# Designing a minibinder for a CopG family transcriptional regulator

Our target is a CopG family transcriptional regulator.

Here is its sequence: MRTSFNIPDEVVAEFDRVWQDEGLANRSRAVREAMQEYVEAHDRLEAMTGEVVALVGFDYRHHEVIEELHGVQHEYQDVILNTSHTHQGEWCLESLFCRGDVARVRELTYRLRDFDGVRRVKHMLIRAD

And here is our starting binder: SREASLRRLKPNALDFVRDKTGNNPEAIKQFRQAFDALEKNAGKMDDLQIGQQVSDALQKYASQ

Co-folded model of the target and the binder:
């Protein structure tokens, strides 16, 4: 579909700078990705029912939370199929591959966000029924 | 479809890379390239393979 918009020049200039810095090929591509991102920002676990398949990614300070984090992962073994883990300095990047009831996955993300040493928790849906 | 699933998760995966790397444009560019390659091969993968491949890309580019 071809369409047009009235947008202030300064907004367009800032947008153009950002997508060019990120290496996108043209403005049409950048606009499409921005629209997809806006739509996906409203794809919240809280609004879902049923089973999901997702990655849950987060980073944490290794020495501050490791024992408590292992306890949470053990408690949610019913939805965590496997994990991946990388250290960089004092921070670790963890990704949990999850499948199960969305309420359990949602609870897991809340439990992870409650730890002071965990700074970013993001779900990445692979499939939602 | 698997392609649609990858398109759906792409914004959140990019947002995670942006957050973790402090908006490093080279890391974002490299992750985007790796993700686009996964998207092209998505029809040949099941959910476990998709999860492993996305996780591997995150571990490689978000840890920078």

Every structure and binding change we discuss is computed by a prediction model rather than measured.

## 1. p.Ser5Phe, p.Phe16Gln, p.Arg18Trp

Should we make p.Ser5Phe, p.Phe16Gln and p.Arg18Trp in the binder's first helix, predicted recognition of the target deteriorates. Neither design is placed reliably on the target, so contacts cannot tell us why. The starting binder remains the parent sequence, our best so far.

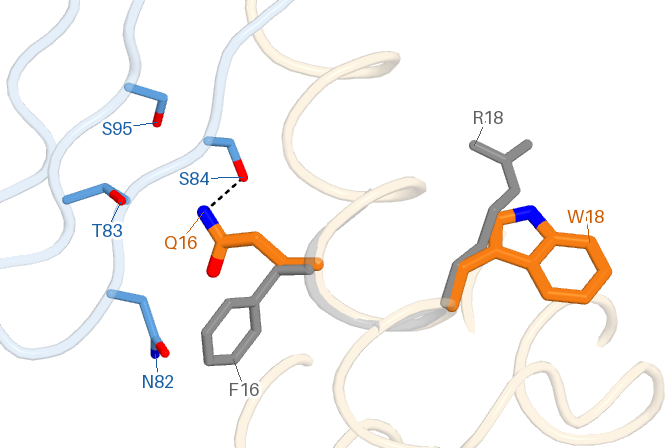
Here are p.Phe16Gln and p.Arg18Trp, overlaid near target Asn82, Ser84 and Ser95, with old side chains gray, new ones orange and target residues blue. In every panel, a dashed line is a polar contact in that particular model; only those that persist from model to model count as bonds in the text.

## 2. p.Arg8Tyr, p.Asp19Tyr, p.Arg32Asn

On this prediction, p.Arg8Tyr, p.Asp19Tyr and p.Arg32Asn would make binding weaker. The first two helices give up charged side chains, but again we have no dependable interface to interpret.

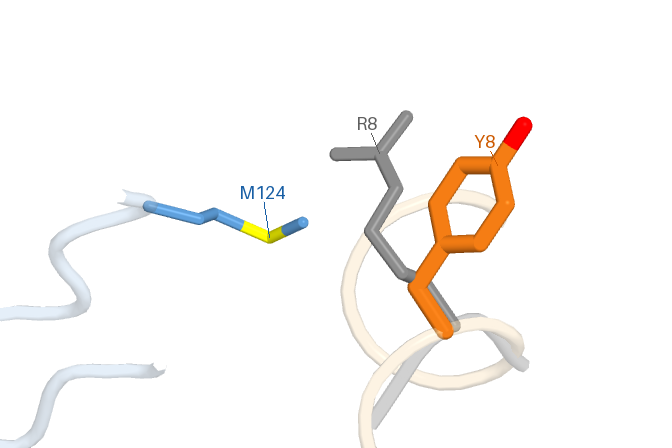
This overlay shows p.Arg8Tyr near target Met124.

## 3. p.Pro11Ala, p.Arg32Lys, p.Gly51Ala

Together, p.Pro11Ala, p.Arg32Lys and p.Gly51Ala, one in each helix, are expected to lower affinity. Placement stays uncertain, and we cannot blame any single replacement.

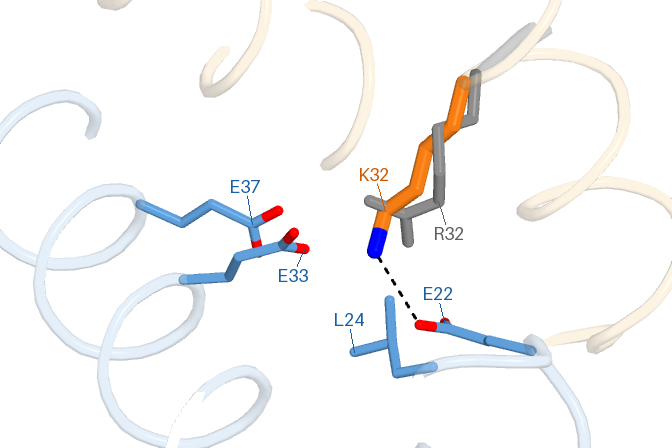
We see p.Arg32Lys with target Glu22, Leu24, Glu33 and Glu37.

## 4. p.Arg32His

The p.Arg32His mutant's modelled grip is looser than before. Histidine shortens this second-helix side chain and largely removes its charge, but without a settled complex, the cause remains open.

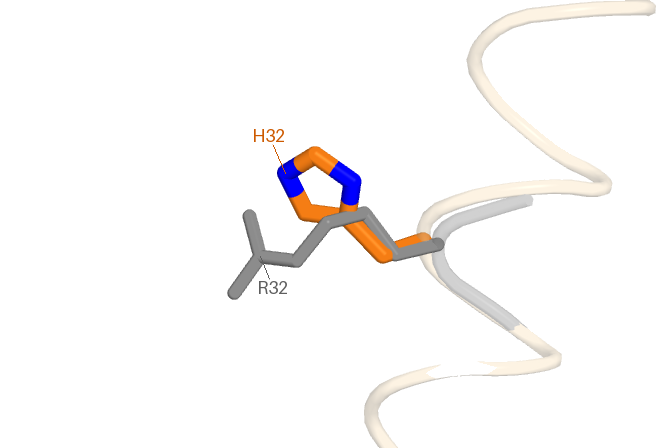
This overlay shows p.Arg32His, with no target residue close enough to draw.

## 5. p.Lys20Arg, p.Lys29Arg, p.Gln59Met

Following p.Lys20Arg, p.Lys29Arg and p.Gln59Met, the target is predicted to be bound far better than by the parent sequence. Now we have an interface to read. In the binder's first helix, Arg20 forms a salt bridge with target Asp59, although it also approaches the positive target Arg120. In the second, Arg29 rests against target Glu22 and Gly23.

In the third, Met59 lies across the target's strands, touching Ser84, His85, Thr86, Leu93, Glu94 and Ser95. A flexible, nonpolar side chain plausibly suits that surface, but the replacements arrive together and share the credit. We carry all three forward.

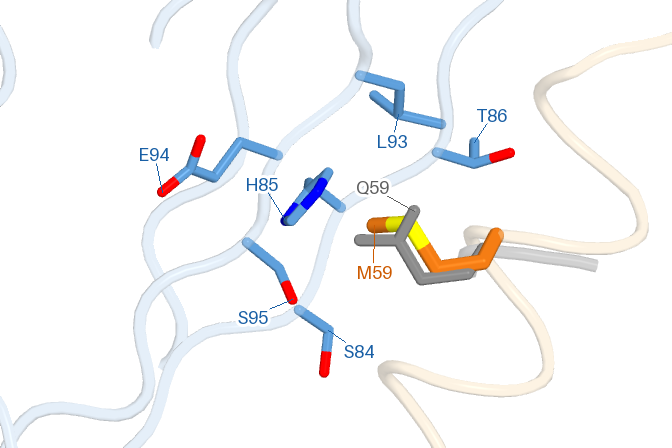
Here is p.Gln59Met against target Ser84, His85, Thr86, Leu93, Glu94 and Ser95.

## 6. p.Arg20Lys

Should we make the reversal p.Arg20Lys, predicted recognition deteriorates. Lysine keeps the salt bridge to target Asp59, and even adds contact with target Leu93 and a hydrogen bond to the backbone of target Arg120. Elsewhere, some contacts appear while binder Leu9 and Asn12 lose others. Charge alone seems insufficient; arginine's broad tip may position the helix better. We keep arginine.

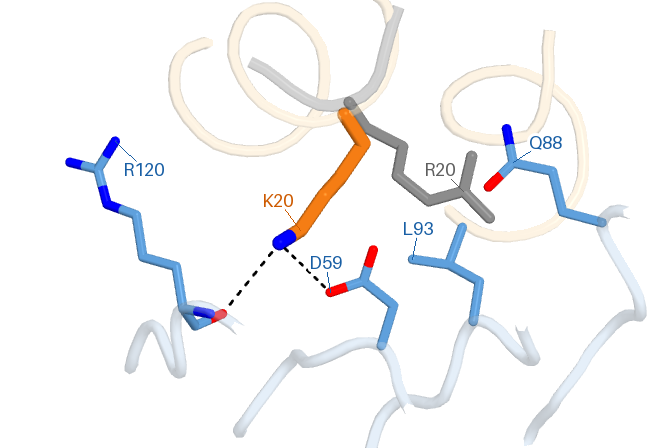
We see p.Arg20Lys among target Asp59, Gln88, Leu93 and Arg120.

## 7. p.Leu58Met

On this prediction, p.Leu58Met in the third helix would weaken binding. Both side chains touch target Met124, but the neighboring binder Met59 loses target Ser84, and binder Asn12 and Phe16 lose target Lys122. Other contacts form, so we can only suspect that branched leucine seats the binder better.

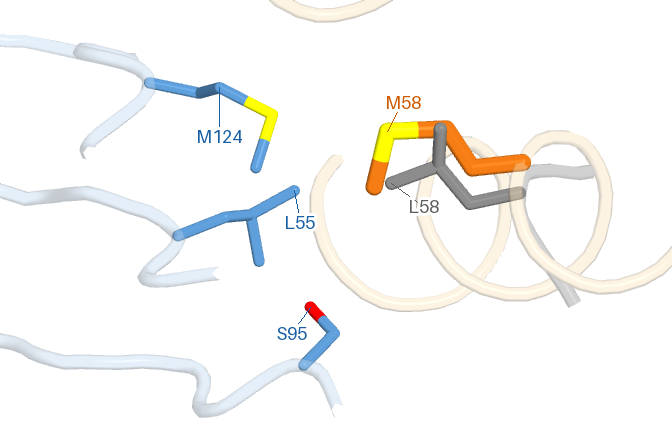
Here is p.Leu58Met beside target Leu55, Ser95 and Met124.

## 8. p.Met59Lys

The replacement p.Met59Lys is expected to lower affinity sharply. Methionine's packing across the target's strands gives way to a complex with no reliable arrangement. Lysine is similarly long and flexible, so the likely problem is burying its charge.

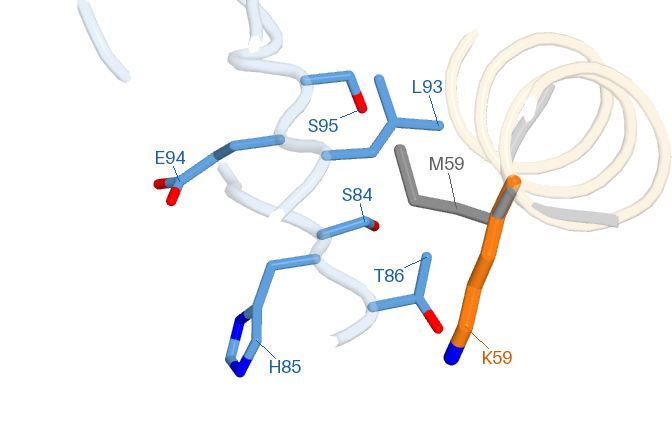
This overlay shows p.Met59Lys by target Ser84, Thr86, Leu93 and Ser95.

## 9. p.Arg8Phe

The p.Arg8Phe mutant's computed grip is far looser than before. In the parent sequence, this first-helix arginine leans on target Leu125; with phenylalanine, the binder's position becomes uncertain. Touching a leucine apparently does not make this a good site for a hydrophobic ring.

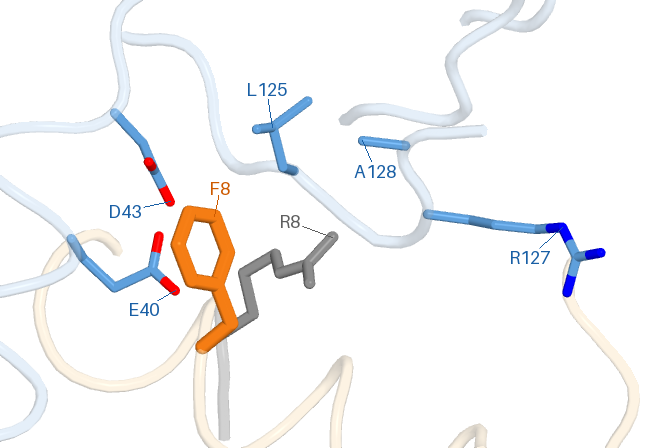
We see p.Arg8Phe superimposed near target Glu40, Asp43 and Leu125.

## 10. p.Arg7Asp, p.Arg8Met, p.Gln52Asn

Following p.Arg7Asp, p.Arg8Met and p.Gln52Asn, we expect the target to be bound far worse. Beforehand, binder Arg7 grazes target Gln36, binder Arg8 meets target Leu125, and binder Gln52, in the third helix, hydrogen-bonds to target Asn82. Afterward, no dependable placement remains, and we cannot separate the three effects.

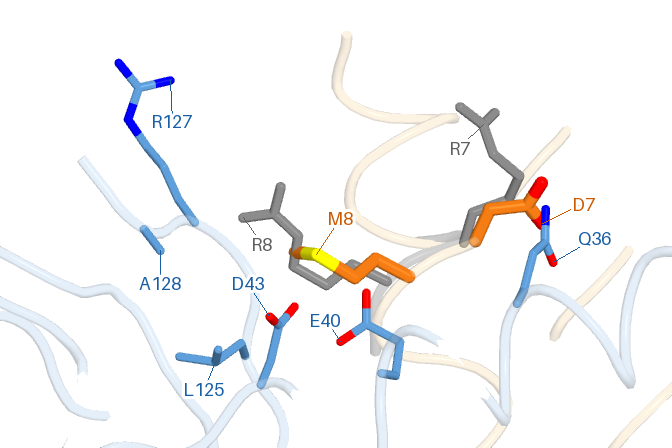
Here p.Arg8Met and p.Arg7Asp are overlaid near target Gln36, Glu40 and Leu125.

## 11. p.Ala62Trp

Should we introduce p.Ala62Trp, modelled recognition deteriorates severely. Alanine, late in the third helix, just brushes target Leu93, while the tryptophan mutant finds no convincing fit. Perhaps there is too little room for so large a ring.

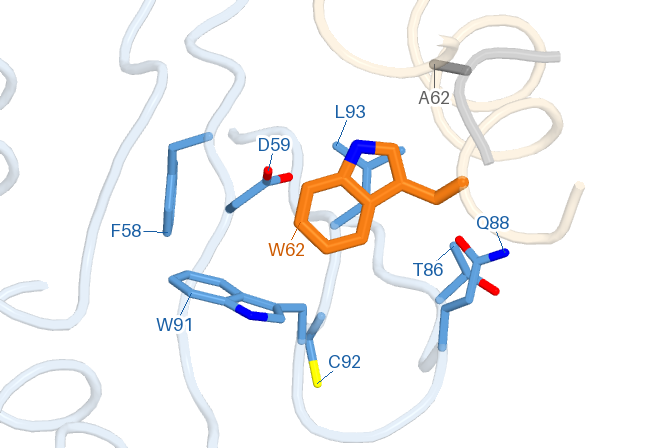
This overlay shows p.Ala62Trp near target Thr86, Gln88, Trp91 and Leu93.

## 12. p.Arg7Glu, p.Arg8His, p.Asp19His

On this prediction, p.Arg7Glu, p.Arg8His and p.Asp19His would make binding little different. Binder positions 7 and 8 lose steady contact with the target. Binder position 19 trades its salt bridge to target Arg120 for a hydrogen bond to target Asp59, while lying against target Arg119 and Arg120. Binder Asp15 now pairs with that Arg120, which may compensate. The parent sequence stays.

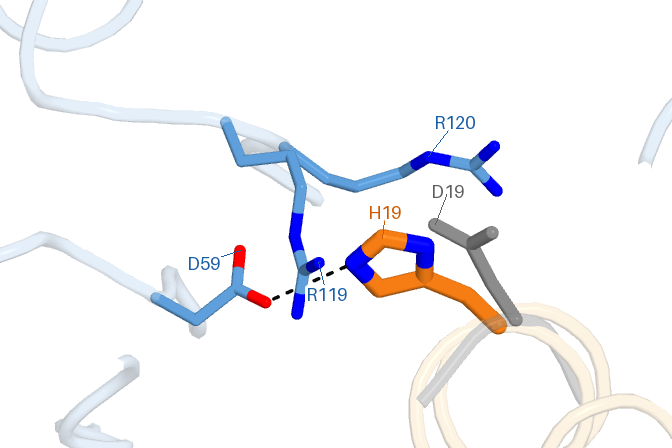
We see p.Asp19His overlaid beside target Asp59, Arg119 and Arg120.

## 13. p.Arg2Glu

The replacement p.Arg2Glu is expected to leave affinity essentially intact. It removes a positive charge near target Arg127, but glutamate finds no lasting partner, and binder Leu9 loses target Leu125. Repulsion at this end of the first helix may cost little. We retain arginine.

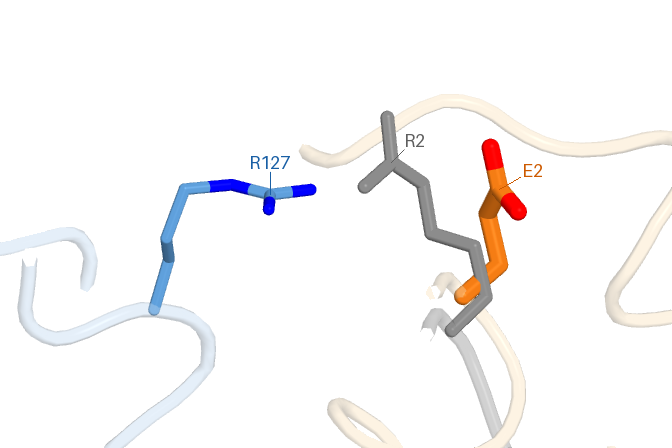
Here is p.Arg2Glu with target Arg127.

## 14. p.Arg7Thr

The p.Arg7Thr mutant's predicted grip is much looser than before. Either residue only grazes target Gln36, so local contacts do not explain it. Elsewhere, binder Arg8, Asp47 and Met59 lose target Leu125, Ile126 and Ser95, respectively. Threonine's poor helix-forming tendency might shift the binder.

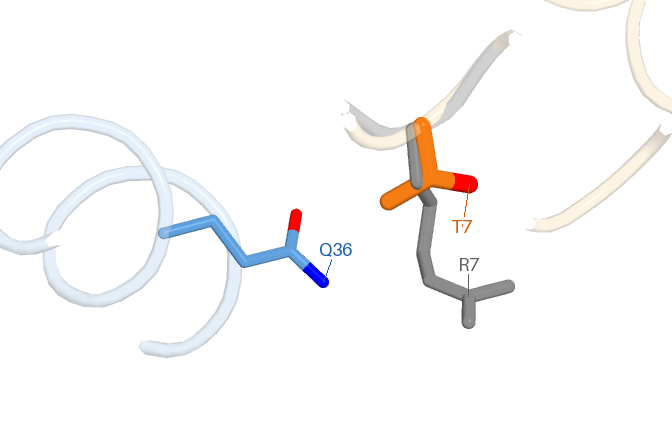
We see p.Arg7Thr beside target Gln36.

## 15. p.Pro11Ala

Following p.Pro11Ala, the target is predicted to be bound better than by the parent sequence. Both residues sit against target Glu37 and Glu40, but alanine can donate the backbone hydrogen bond that proline cannot, possibly relaxing the first helix. Binder Phe16 gains target Met124 and binder Pro25 gains target Asp21, though some first-helix contacts disappear.

We keep this replacement. Notice that it also appears in mutant 3, with different companions, another parent sequence and the opposite outcome.

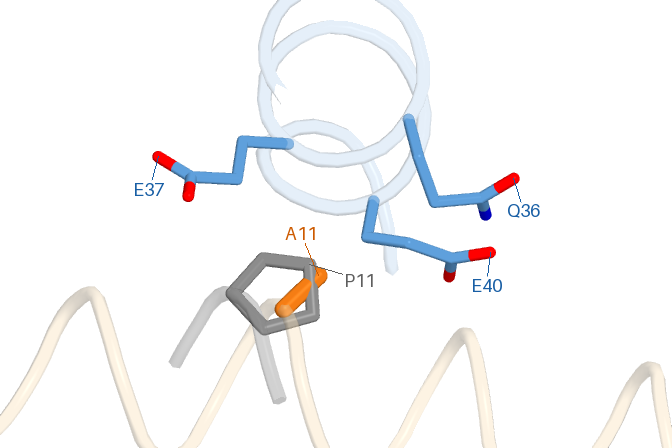
Here is p.Pro11Ala near target Gln36, Glu37 and Glu40.

## 16. p.Arg8Glu, p.Asn12Lys, p.Arg20Leu

Should we make p.Arg8Glu, p.Asn12Lys and p.Arg20Leu, predicted recognition deteriorates greatly. Along the binder's first helix, position 8 lets go of target Glu40 and Leu125, and position 12 loses target Lys122. Binder Leu20 still touches target Leu93, but cannot reproduce arginine's salt bridge to target Asp59 or hydrogen bond to target Gln88. Any of these losses could contribute.

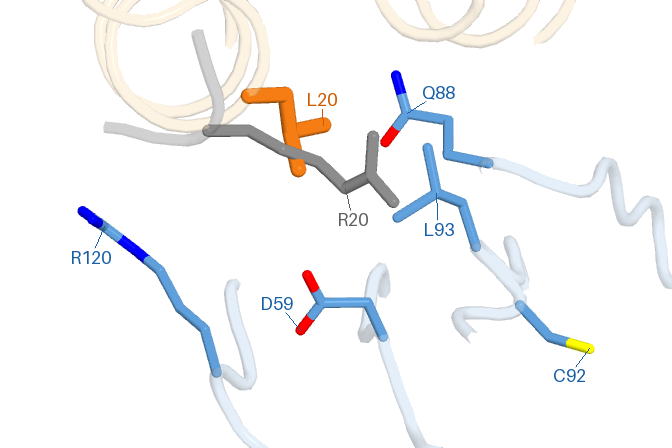
We see p.Arg20Leu among target Asp59, Gln88, Leu93 and Arg120.

## What this target wants

Our best design carries p.Pro11Ala, p.Lys20Arg, p.Lys29Arg and p.Gln59Met, and is predicted to bind far better than the starting binder.

Here is its sequence: SREASLRRLKANALDFVRDRTGNNPEAIRQFRQAFDALEKNAGKMDDLQIGQQVSDALMKYASQ

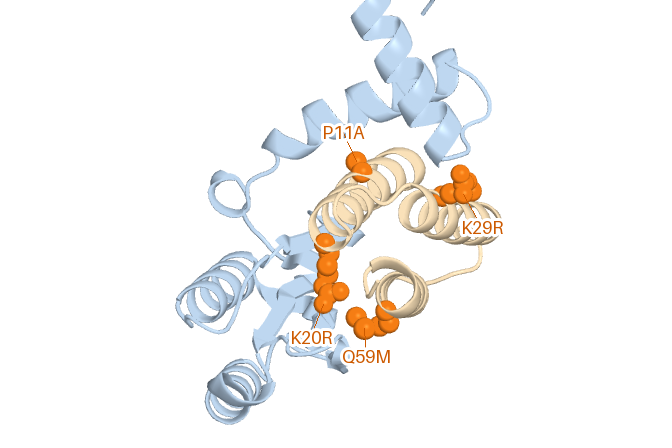
The whole complex shows the target in pale blue, the binder in pale orange and the replaced side chains as orange spheres.

So what do the predictions favor? First, nonpolar side chains against the target's strands: methionine at binder position 59 and leucine at 58. Binder Phe16 covers the same sheet, though we never change it alone.

Second, they favor arginine at binder position 20, facing target Asp59, and helix-friendly alanine at binder position 11. Binder Arg29 contacts target Asp21 through Gly23, while binder Asp15, Asp19 and Asp47 pair with target Lys122, Arg120 and Arg127, and binder Arg18 and Arg32 with target Glu22. Those pairings suggest complementary charge, though their individual worth remains unsettled.

Finally, the predictions argue against giving the binder lysine at 59 or 20, methionine at 58, tryptophan at 62, phenylalanine at 8 or threonine at 7. Even a position that scarcely meets the target can matter greatly.